The target is a bacterial endoribonuclease, YbeY, an enzyme that works on RNA.

Target sequence: MKLELDINADSRYSFDRKRVRAALEKVLLEQGMKEGKIKISLSVVGERKIKELEKKFFGRDEVTDVLSFPMQEGEVVPEDEDGINLGDIVICYPQAKRQAMQWNKLLDEEIEFLASHGLLHLLGIHHE

The starting design is a 92-residue minibinder.

Starting design: SVYEEIRAILKAAAEARRKGIPGQPSAGFHAMVIALQFPDVPTDELERHARRAVEELKREYAGSPAAVRFLDSFMRTHEKFMEMARRAGGNN

A model of the two together, with the target as the first chain:
């Protein structure tokens, strides 16, 4: 299994990208995705952006910590010979920072957790 | 125009793929950016503009499999996002 992870974050949103990649690979393996190329996009954004996404795509006008935009619903659909696009995970950095402080965790631990949670949501059929 | 702005965004991304420039934002990222950049445009109209731009750019970039794959992936992601937006609150 080869994970192609595209991370999109404003330079203000610093975090350990290698930890996030490792956490997502672990989830993929635990969920039985052992072969082929898997594509995931991760965006790390501020409160305004995630609130806009929440409203536009989920009809809720609130800040949340993580959003998932799955490309696969139910049956997994191959994108092409270059692998399977699972979709997009969006993390709210300020919210993640507040939650890390609230739970006495490192910020990188919280971002890793939210990314993993978002991936489980992309896989949908495992945790509804 | 909305169409010209969408086309310019997608052309820049396709050109980067044709040139082999690494570290490019995903099709999903571009779909999110476009969806938020035009909040007053109905989802059906936005989708029509995006489809037109993708079709034209696929012809322009036909010699680059990487650019064509990006454009196809973008269009699939965009269509999914527009469907999600319709379910969430109609054409907003």
């Amino acid at each position: 299994m080869k994970l192609e992870l595209d991370i999109n974050a404003d330079s203000r949103y610093s975090f350990d990208r290698k930890r996030v990649r490792a956490a997502l690979e672990k989830v993929l393996l635990e969920q039985g995705m052992k072969e082929g190329k898997i594509k995931i996009s991760l965006s790390v954004v501020g409160e305004r952006k995630i609130k806009e996404l929440e409203k536009k795509f989920f009809g809720r006008d609130e800040v949340t910590d993580v959003l998932s935009f799955p490309m696969q619903e139910g049956e997994v659909v191959p994108e092409d010979e270059d692998g399977i696009n699972l979709g997009d995970i969006v993390i709210c950095y300020p919210q993640a920072k507040r939650q890390a402080m609230q739970w006495n965790k490192l910020l990188d631990e919280e971002i890793e957790f939210l990314a993993s949670h978002g991936l489980l949501h992309l896989l949908g059929i495992h945790h509804e | 125009s909305v169409y010209e702005e969408i086309r310019a965004i997608l052309k820049a991304a396709a050109e980067a793929r044709r040139k082999g420039i690494p570290g490019q934002p995903s099709a999903g990222f571009h779909a999110m950016v476009i969806a938020l950049q035009f909040p007053d445009v109905p989802t059906d109209e936005l989708e029509r503009h995006a489809r037109r731009a993708v079709e034209e750019l696929k012809r322009e970039y036909a010699g680059s499999p990487a650019a064509v794959r990006f454009l196809d992936s973008f269009m699939r992601t965009h269509e999914k996002f527009m469907e999600m937006a319709r379910r969430a609150g109609g054409n907003n």

The binder meets the target mainly through its helices 2 and 4, with S26 in a loop just ahead of helix 2. On helix 4, F81, M84, A85 and A88 lie against a greasy patch of the target built around F57, F58 and F69. On helix 2, A35 also reaches F57, M32 touches L53 and V90, and L36 covers K49, E52 and L53. F29 rests on the target's N8, while S26 touches D6 and hydrogen-bonds to S41. Charge works at the other end of helix 4: the binder's R69 pairs with the target's D82, and its K80 pairs with E73 while touching M71, which T77 also meets.

Every structure and every binding outcome below is a computer estimate, and none has been tested at the bench. Each trial edits the incumbent, the best design so far.

## Trial 1: F29Y/M84Y

Against the starting design, F29Y/M84Y likely wins on binding, by a plain margin, and becomes the incumbent. On helix 2, Y29 keeps the contact with the target's N8 that F29 had. On helix 4, Y84 still covers F57, F58 and F69, as M84 did, and adds hydrogen bonds to E73 and to the backbone of P70. M32 loses its touch on V90. A plausible reason for the gain is that tyrosine stays aromatic against the phenylalanines while its hydroxyl serves the polar rim. The edits come together, so neither can claim the result alone.

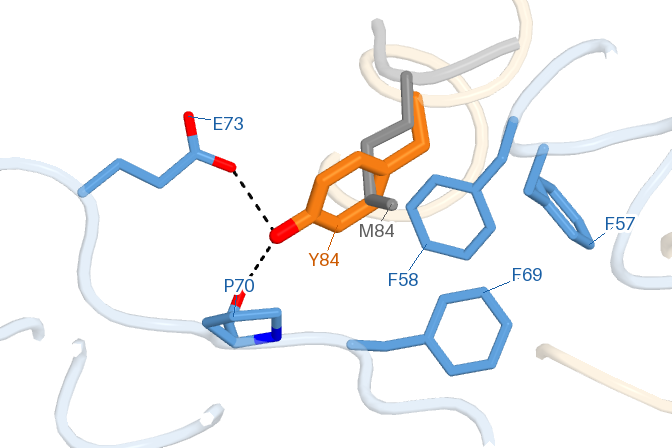
Close-up of M84Y, with the old side chain gray, the new one orange and the target's F57, F58, F69, P70 and E73 blue. Throughout, dashed lines are the polar contacts of just the one model drawn; the discussion ignores those that don't recur across predictions.

## Trial 2: K80I

The K80I variant probably binds much less strongly, so the incumbent stays. In the incumbent, K80 on helix 4 lies along the target's M71 and E73 and forms a salt bridge with E73. For I80 the model finds no placement firm enough to read contacts from. Isoleucine could suit M71, but it has no charge to offer E73, and that loss probably matters here.

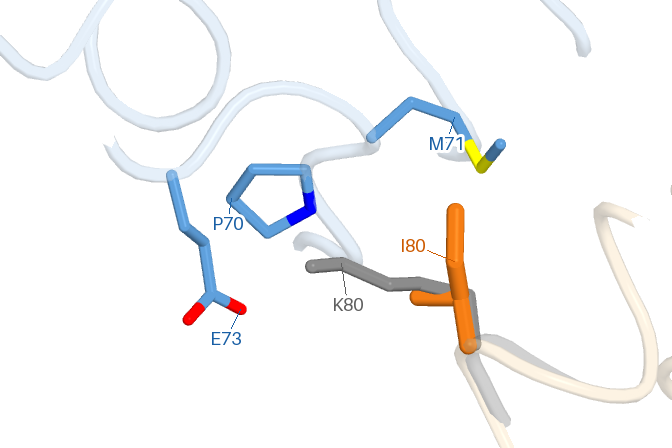
Close-up of K80I, laid onto the earlier design's pose, with the target's P70, M71 and E73.

## Trial 3: R69N/R76H

By the model's reckoning, the R69N/R76H variant is a far weaker binder than the incumbent, which is kept. Both positions are on helix 4, and both arginines hold acids on the target: R69 pairs with D82, and R76 pairs with E79 and lies against it. With the edits, the predicted pose is too uncertain to show what replaces them. Asparagine is neutral and histidine is at most weakly charged, so weaker charge pairing is the likely cause. The trial can't divide the blame between the two positions.

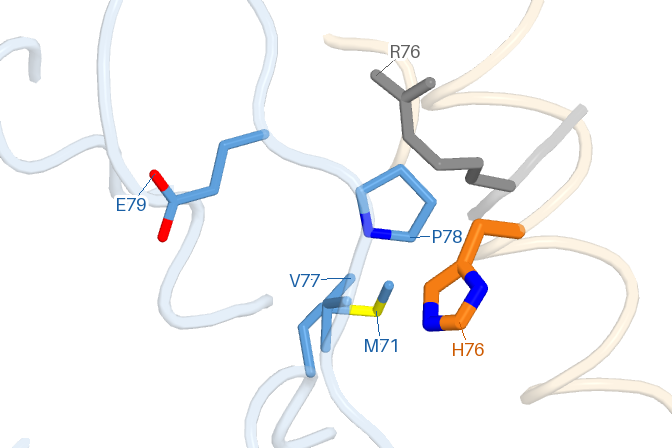
Close-up of R76H, with the target's M71, V77, P78 and E79.

## Trial 4: R76E

Against the target, the R76E form is expected to perform worse than the incumbent, which therefore stands. This edit tests position 76 by itself. The arginine there pairs with the target's E79; glutamate reverses the charge and would set acid against acid. Repulsion is the natural inference, though the variant's pose is too unsure to show where E76 goes.

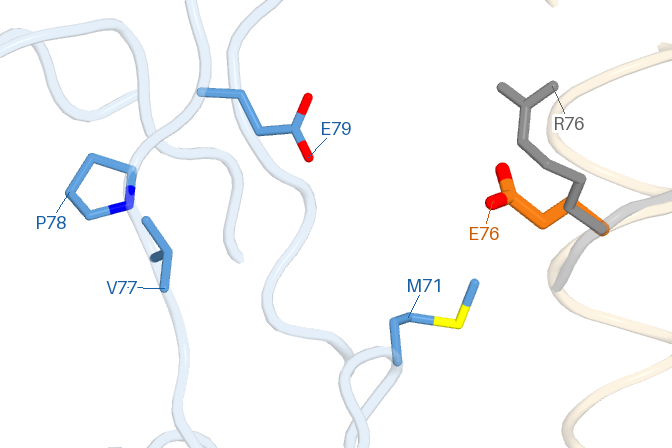
Close-up of R76E, with the target's M71, V77, P78 and E79.

## Trial 5: A35W/A88Q

Predicted binding verdict, A35W/A88Q in the binder: much worsened, and the incumbent is retained. Both alanines sit close to the target's phenylalanines, A35 on helix 2 against F57 and A88 on helix 4 against F57 and F58. The model gives neither new side chain a dependable position. Tryptophan is far bulkier than alanine, and glutamine brings a polar group to a greasy surface, so either could disturb the fit. Which one does the harm is not shown.

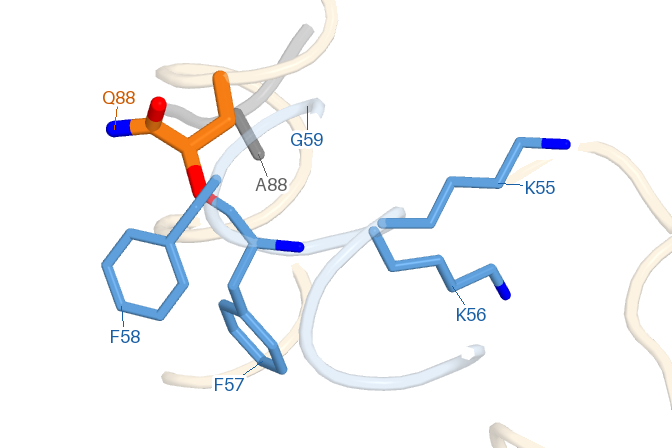
Close-up of A88Q, with the target's K55, K56, F57, F58 and G59.

## Trial 6: S26Y/L36M

Against the incumbent, S26Y/L36M likely ties on binding, and the incumbent is left in place. In the loop, S26 touches the target's D6 and hydrogen-bonds to S41. Y26 spreads over E4, D6 and K39, and its backbone hydrogen-bonds to D6, but the S41 bond goes. On helix 2, M36 keeps L36's contacts with K49 and L53 and drops E52. Elsewhere S73 gains a hydrogen bond to the target's D80, while R76 no longer lies against E79. Gains and losses seem roughly to cancel.

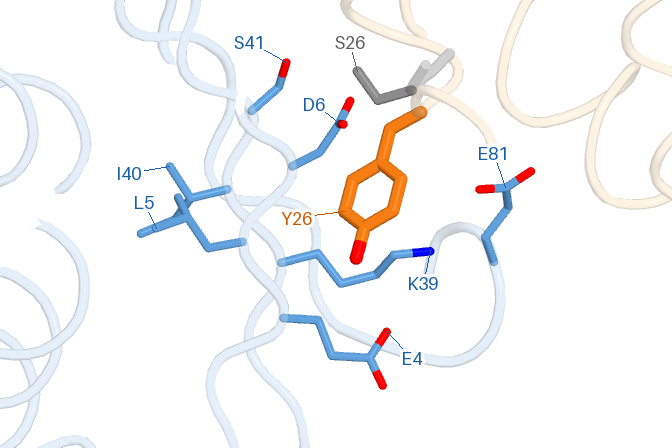
Close-up of S26Y, with the target's E4, L5, D6, K39, I40, S41 and E81.

## Trial 7: R69T/Y84H

The R69T/Y84H variant probably binds much less strongly, and the incumbent holds. R69 gives up its salt bridge with the target's D82 for a neutral threonine. Y84, which covers F57, F58 and F69 and hydrogen-bonds to E73 and to P70's backbone, becomes a smaller, more polar histidine. No reliable pose emerges. The loss of charge at one position and of aromatic cover at the other both fit the drop, but the trial doesn't separate them.

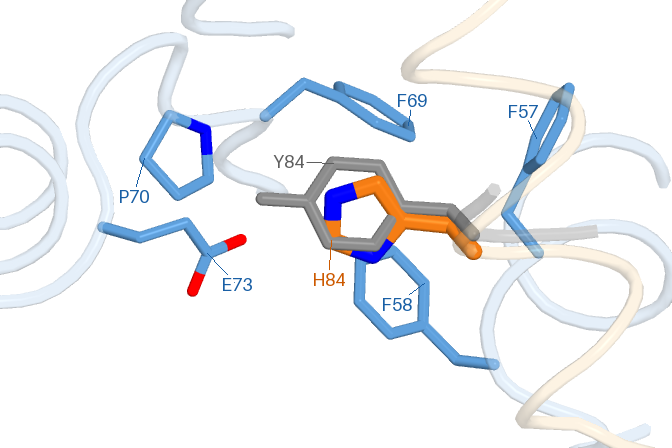
Close-up of Y84H, with the target's F57, F58, F69, P70 and E73.

## Trial 8: T77N/F81K

By the model's reckoning, the T77N/F81K variant is a far stronger binder than the incumbent, and it takes that place. On helix 4, T77 only grazes the target's M71, N85 and D88; N77 settles against M71 and hydrogen-bonds to N85. F81 lies on F57 and F69, and K81 keeps both contacts while forming a salt bridge with D88. M32 regains V90, whereas R76 loses its contact and salt bridge with E79. The likely benefit is new polar and charged pairing at no cost in greasy contact, with the credit shared between the edits.

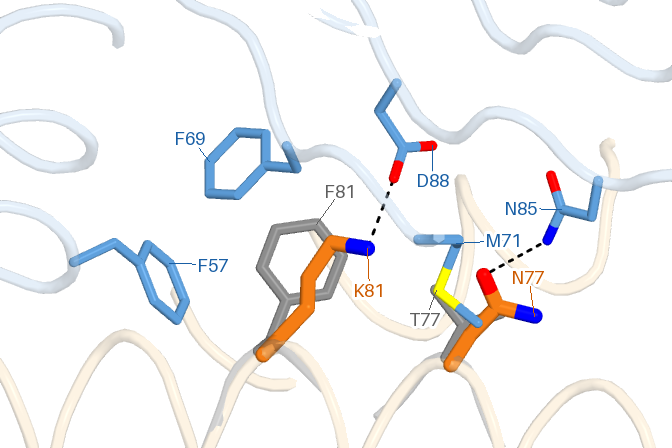
Close-up of T77N and F81K, with the target's F57, F69, M71, N85 and D88.

## Trial 9: E83W/A88I

Against the target, the E83W/A88I form is predicted to perform far worse than the incumbent, which remains. E83 on helix 4 has no lasting contact with the target, while A88 nestles against F57 and F58. Neither replacement gets a trustworthy placement. Both new side chains are much larger than alanine or glutamate, so crowding is a reasonable guess, but the trial can't say at which position.

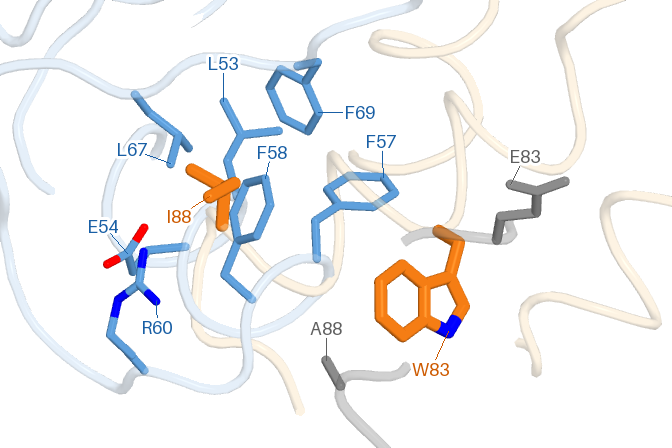
Close-up of E83W and A88I, laid onto the earlier design's pose, with the target's L53, E54, F57, F58, R60, L67 and F69.

## Trial 10: K80V

Predicted binding verdict, K80V in the binder: worsened, with the incumbent unchanged. This time the pose is readable. V80 still touches the target's M71, but the contact and salt bridge with E73 are gone. S26 swaps its hydrogen bonds to D6 for one to S41, N77 loses its bond to N85, and M32 gains F69. As with isoleucine at this position, a greasy side chain can't answer E73's charge, which is the probable weakness.

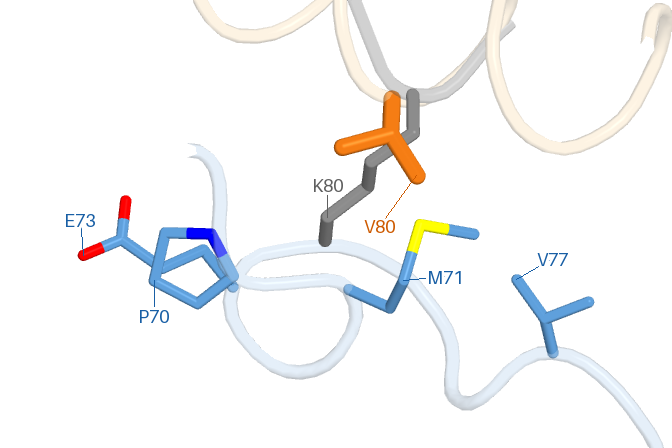
Close-up of K80V, with the target's P70, M71, E73 and V77.

## Trial 11: A88L

Against the incumbent, A88L likely loses on binding, and by a wide margin, so it is not carried forward. L88 touches the same two target residues as A88, F57 and F58. The whole pose shifts, however, and S26 loses its hydrogen bonds to D6 while N77 loses its bond to N85. The inference is that leucine's extra bulk pushes the helix off its seat, costing polar contacts some distance away.

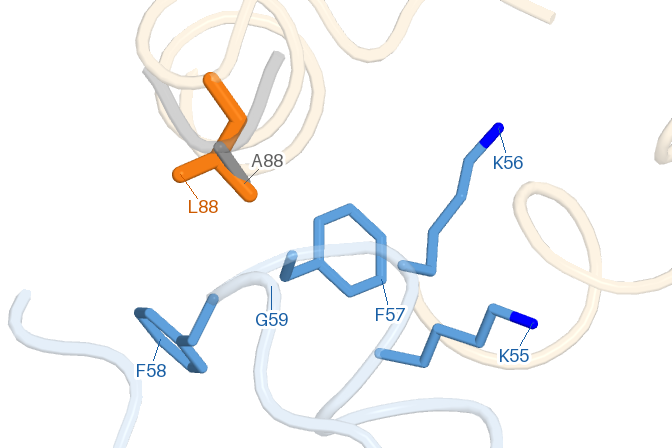
Close-up of A88L, with the target's K55, K56, F57, F58 and G59.

## Trial 12: R76A/A85V

The R76A/A85V variant probably binds much less strongly, leaving the incumbent as it was. R76 now makes only slight contact with the target's M71, and A85 lies against F57. The edits remove a charge at one position and add bulk at the other. With no firm pose and two changes at once, the contacts don't explain the size of the drop.

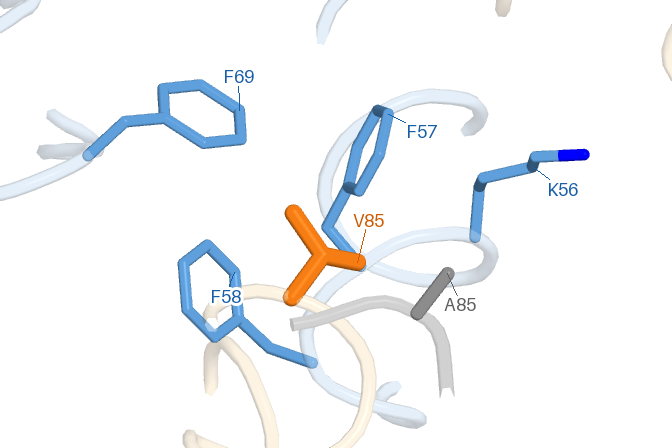
Close-up of A85V, laid onto the earlier design's pose, with the target's K56, F57, F58 and F69.

## Trial 13: A35V

By the model's reckoning, the A35V variant is a far stronger binder than the incumbent and replaces it. On helix 2, V35 meets the target's F57 just as A35 did. Other contacts change: R17 forms a salt bridge with E81, Y29 reaches D6 and M32 reaches F69, while S26 no longer lies against D6 and K81 leaves F57. Valine's modest extra greasy surface probably suits F57, and as a lone edit it owns the result.

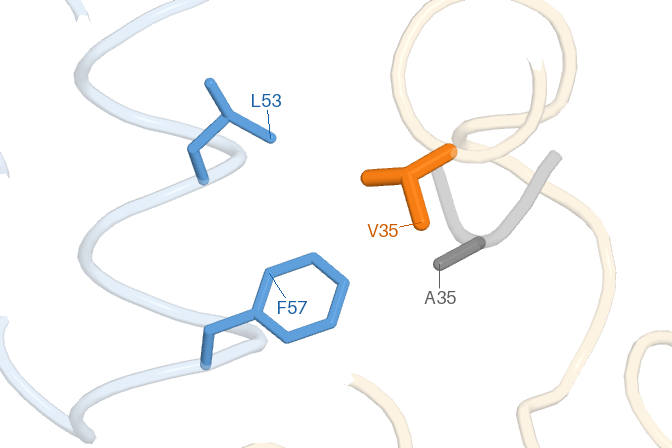
Close-up of A35V, with the target's L53 and F57.

## Trial 14: R17E/K81Y

Against the target, the R17E/K81Y form is expected to perform far worse than the incumbent, which is kept. On helix 1, R17 pairs with the target's E81; E17 finds no stable partner. On helix 4, Y81 covers F57, F69 and M71 and hydrogen-bonds to D88, but K81's salt bridge with D88 is lost. M32 also drops F69 and D88, and Y29 drops D6, though R69 regains its salt bridge with D82. Two positive charges facing acids are gone, which likely outweighs the added aromatic contact.

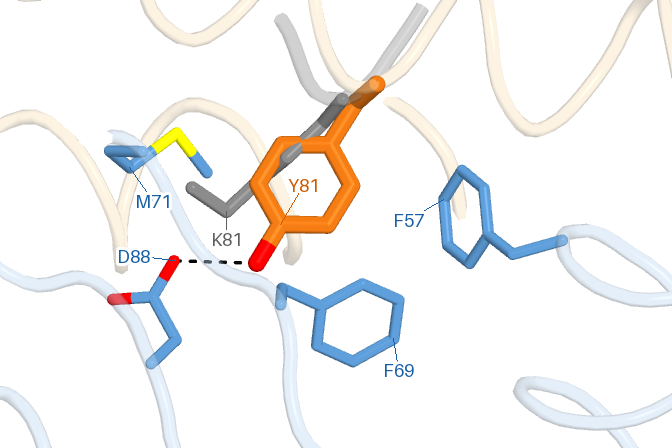
Close-up of K81Y, with the target's F57, F69, M71 and D88.

## Trial 15: R69I/E83Y

Predicted binding verdict, R69I/E83Y in the binder: worsened, and the incumbent stays. R69 hardly meets the target's E81 here, and I69 rests against it more fully. E83 sits near E73, like charge beside like, yet Y83 gains no lasting contact. Meanwhile K80 loses its contact and salt bridge with E73, and S73 loses its hydrogen bond to D80. Those losses may account for the result, but the edits can't be judged separately.

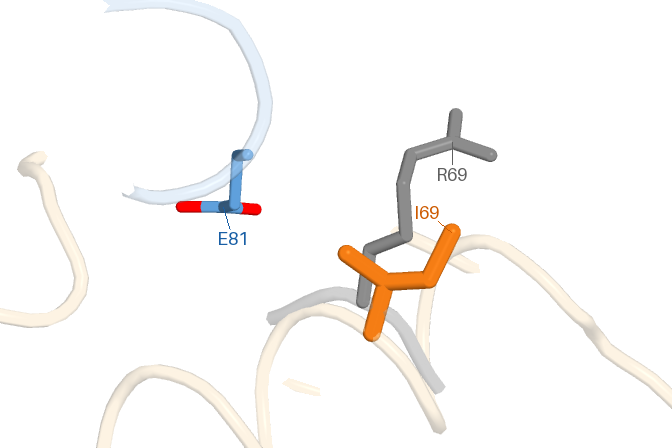
Close-up of R69I, with the target's E81.

## Trial 16: S26Q

Against the incumbent, S26Q likely loses on binding, and heavily, so the incumbent carries on. S26 hydrogen-bonds to the target's D6 through both its backbone and its side chain. Q26 keeps the backbone bond, and its side chain turns to the backbones of E4 and I40. Y29 loses D6, M32 loses D88, and L36's backbone loses its bond to K49. The new bonds look favorable on paper, so the local contacts alone don't explain so large a fall.

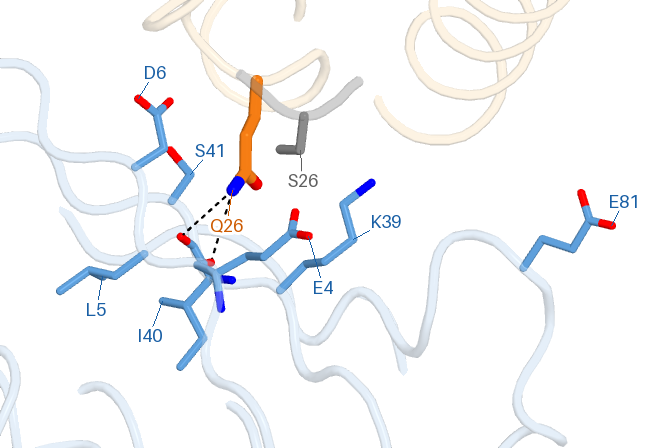
Close-up of S26Q, with the target's E4, L5, D6, K39, I40, S41 and E81.

## Trial 17: A66L/K80D

The A66L/K80D variant probably binds much less strongly, and the incumbent is unchanged. A66 on helix 4 only brushes the target's E81, whereas K80 pairs with E73. Aspartate would place a negative charge near that acid, so repulsion is the likelier fault, although L66 can't be cleared. The pose is too uncertain to read.

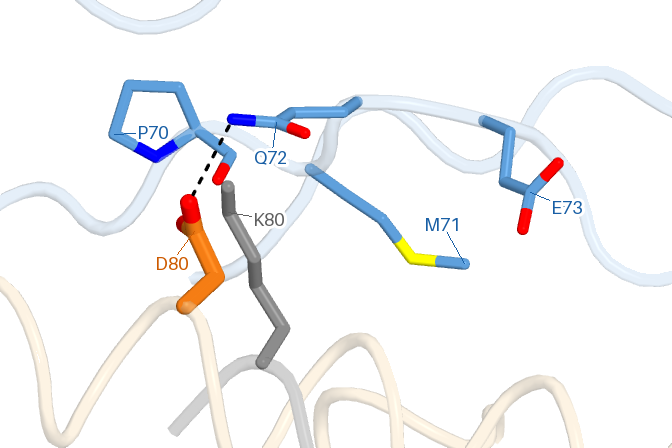
Close-up of K80D, with the target's P70, M71, Q72 and E73.

## The final design

The best design is the one from trial 13. It carries F29Y, A35V, T77N, F81K and M84Y, and is predicted to bind far more strongly than the start.

Final design: SVYEEIRAILKAAAEARRKGIPGQPSAGYHAMVIVLQFPDVPTDELERHARRAVEELKREYAGSPAAVRFLDSFMRNHEKKMEYARRAGGNN

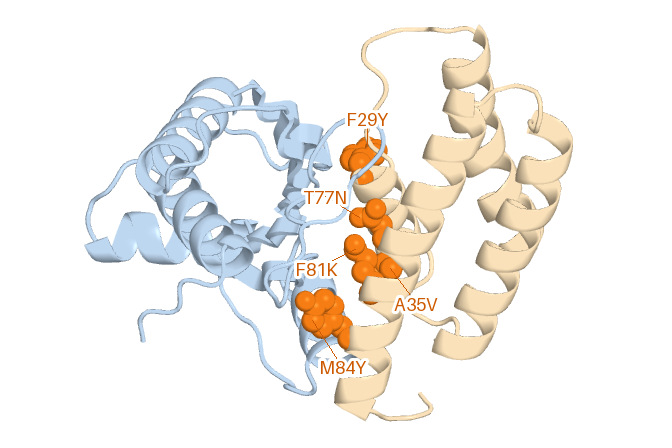
The whole final complex, with the target pale blue, the binder pale orange and the side chains that differ from the start shown as orange spheres.

## What this target wants from a binder

The predictions favor a binder that covers the target's F57, F58 and F69 closely and meets the surrounding acids with positive charge.

Position 80 gives the clearest lesson. Lysine pairs with E73; isoleucine and valine both lose ground as lone edits, and aspartate does so in a pair. Lysine at 81, facing D88, and arginine at 17, facing E81, also look valuable, though both were tested only alongside other edits. Arginine at 76 is worth keeping: glutamate alone is worse there, and histidine and alanine fall in pairs. At 69, every replacement sits in a losing pair, so arginine is the cautious choice.

Against the phenylalanines, size needs care. Position 35 favors valine over alanine, while tryptophan appears only in a losing pair. Position 88 favors alanine: leucine alone is much worse, and isoleucine and glutamine fare badly in pairs. Alanine at 85 is probably best left small too, on thinner evidence. Tyrosine at 84 combines aromatic cover with hydrogen bonds to E73 and P70's backbone, though its gain is shared with Y29.

Along the polar edge, asparagine at 77 can bond to N85, with credit shared with K81. Serine at 26 suits D6; glutamine there is much worse, despite making hydrogen bonds of its own. The things to avoid are acids facing the target's acids, greasy replacements for K80, and bulk at position 88.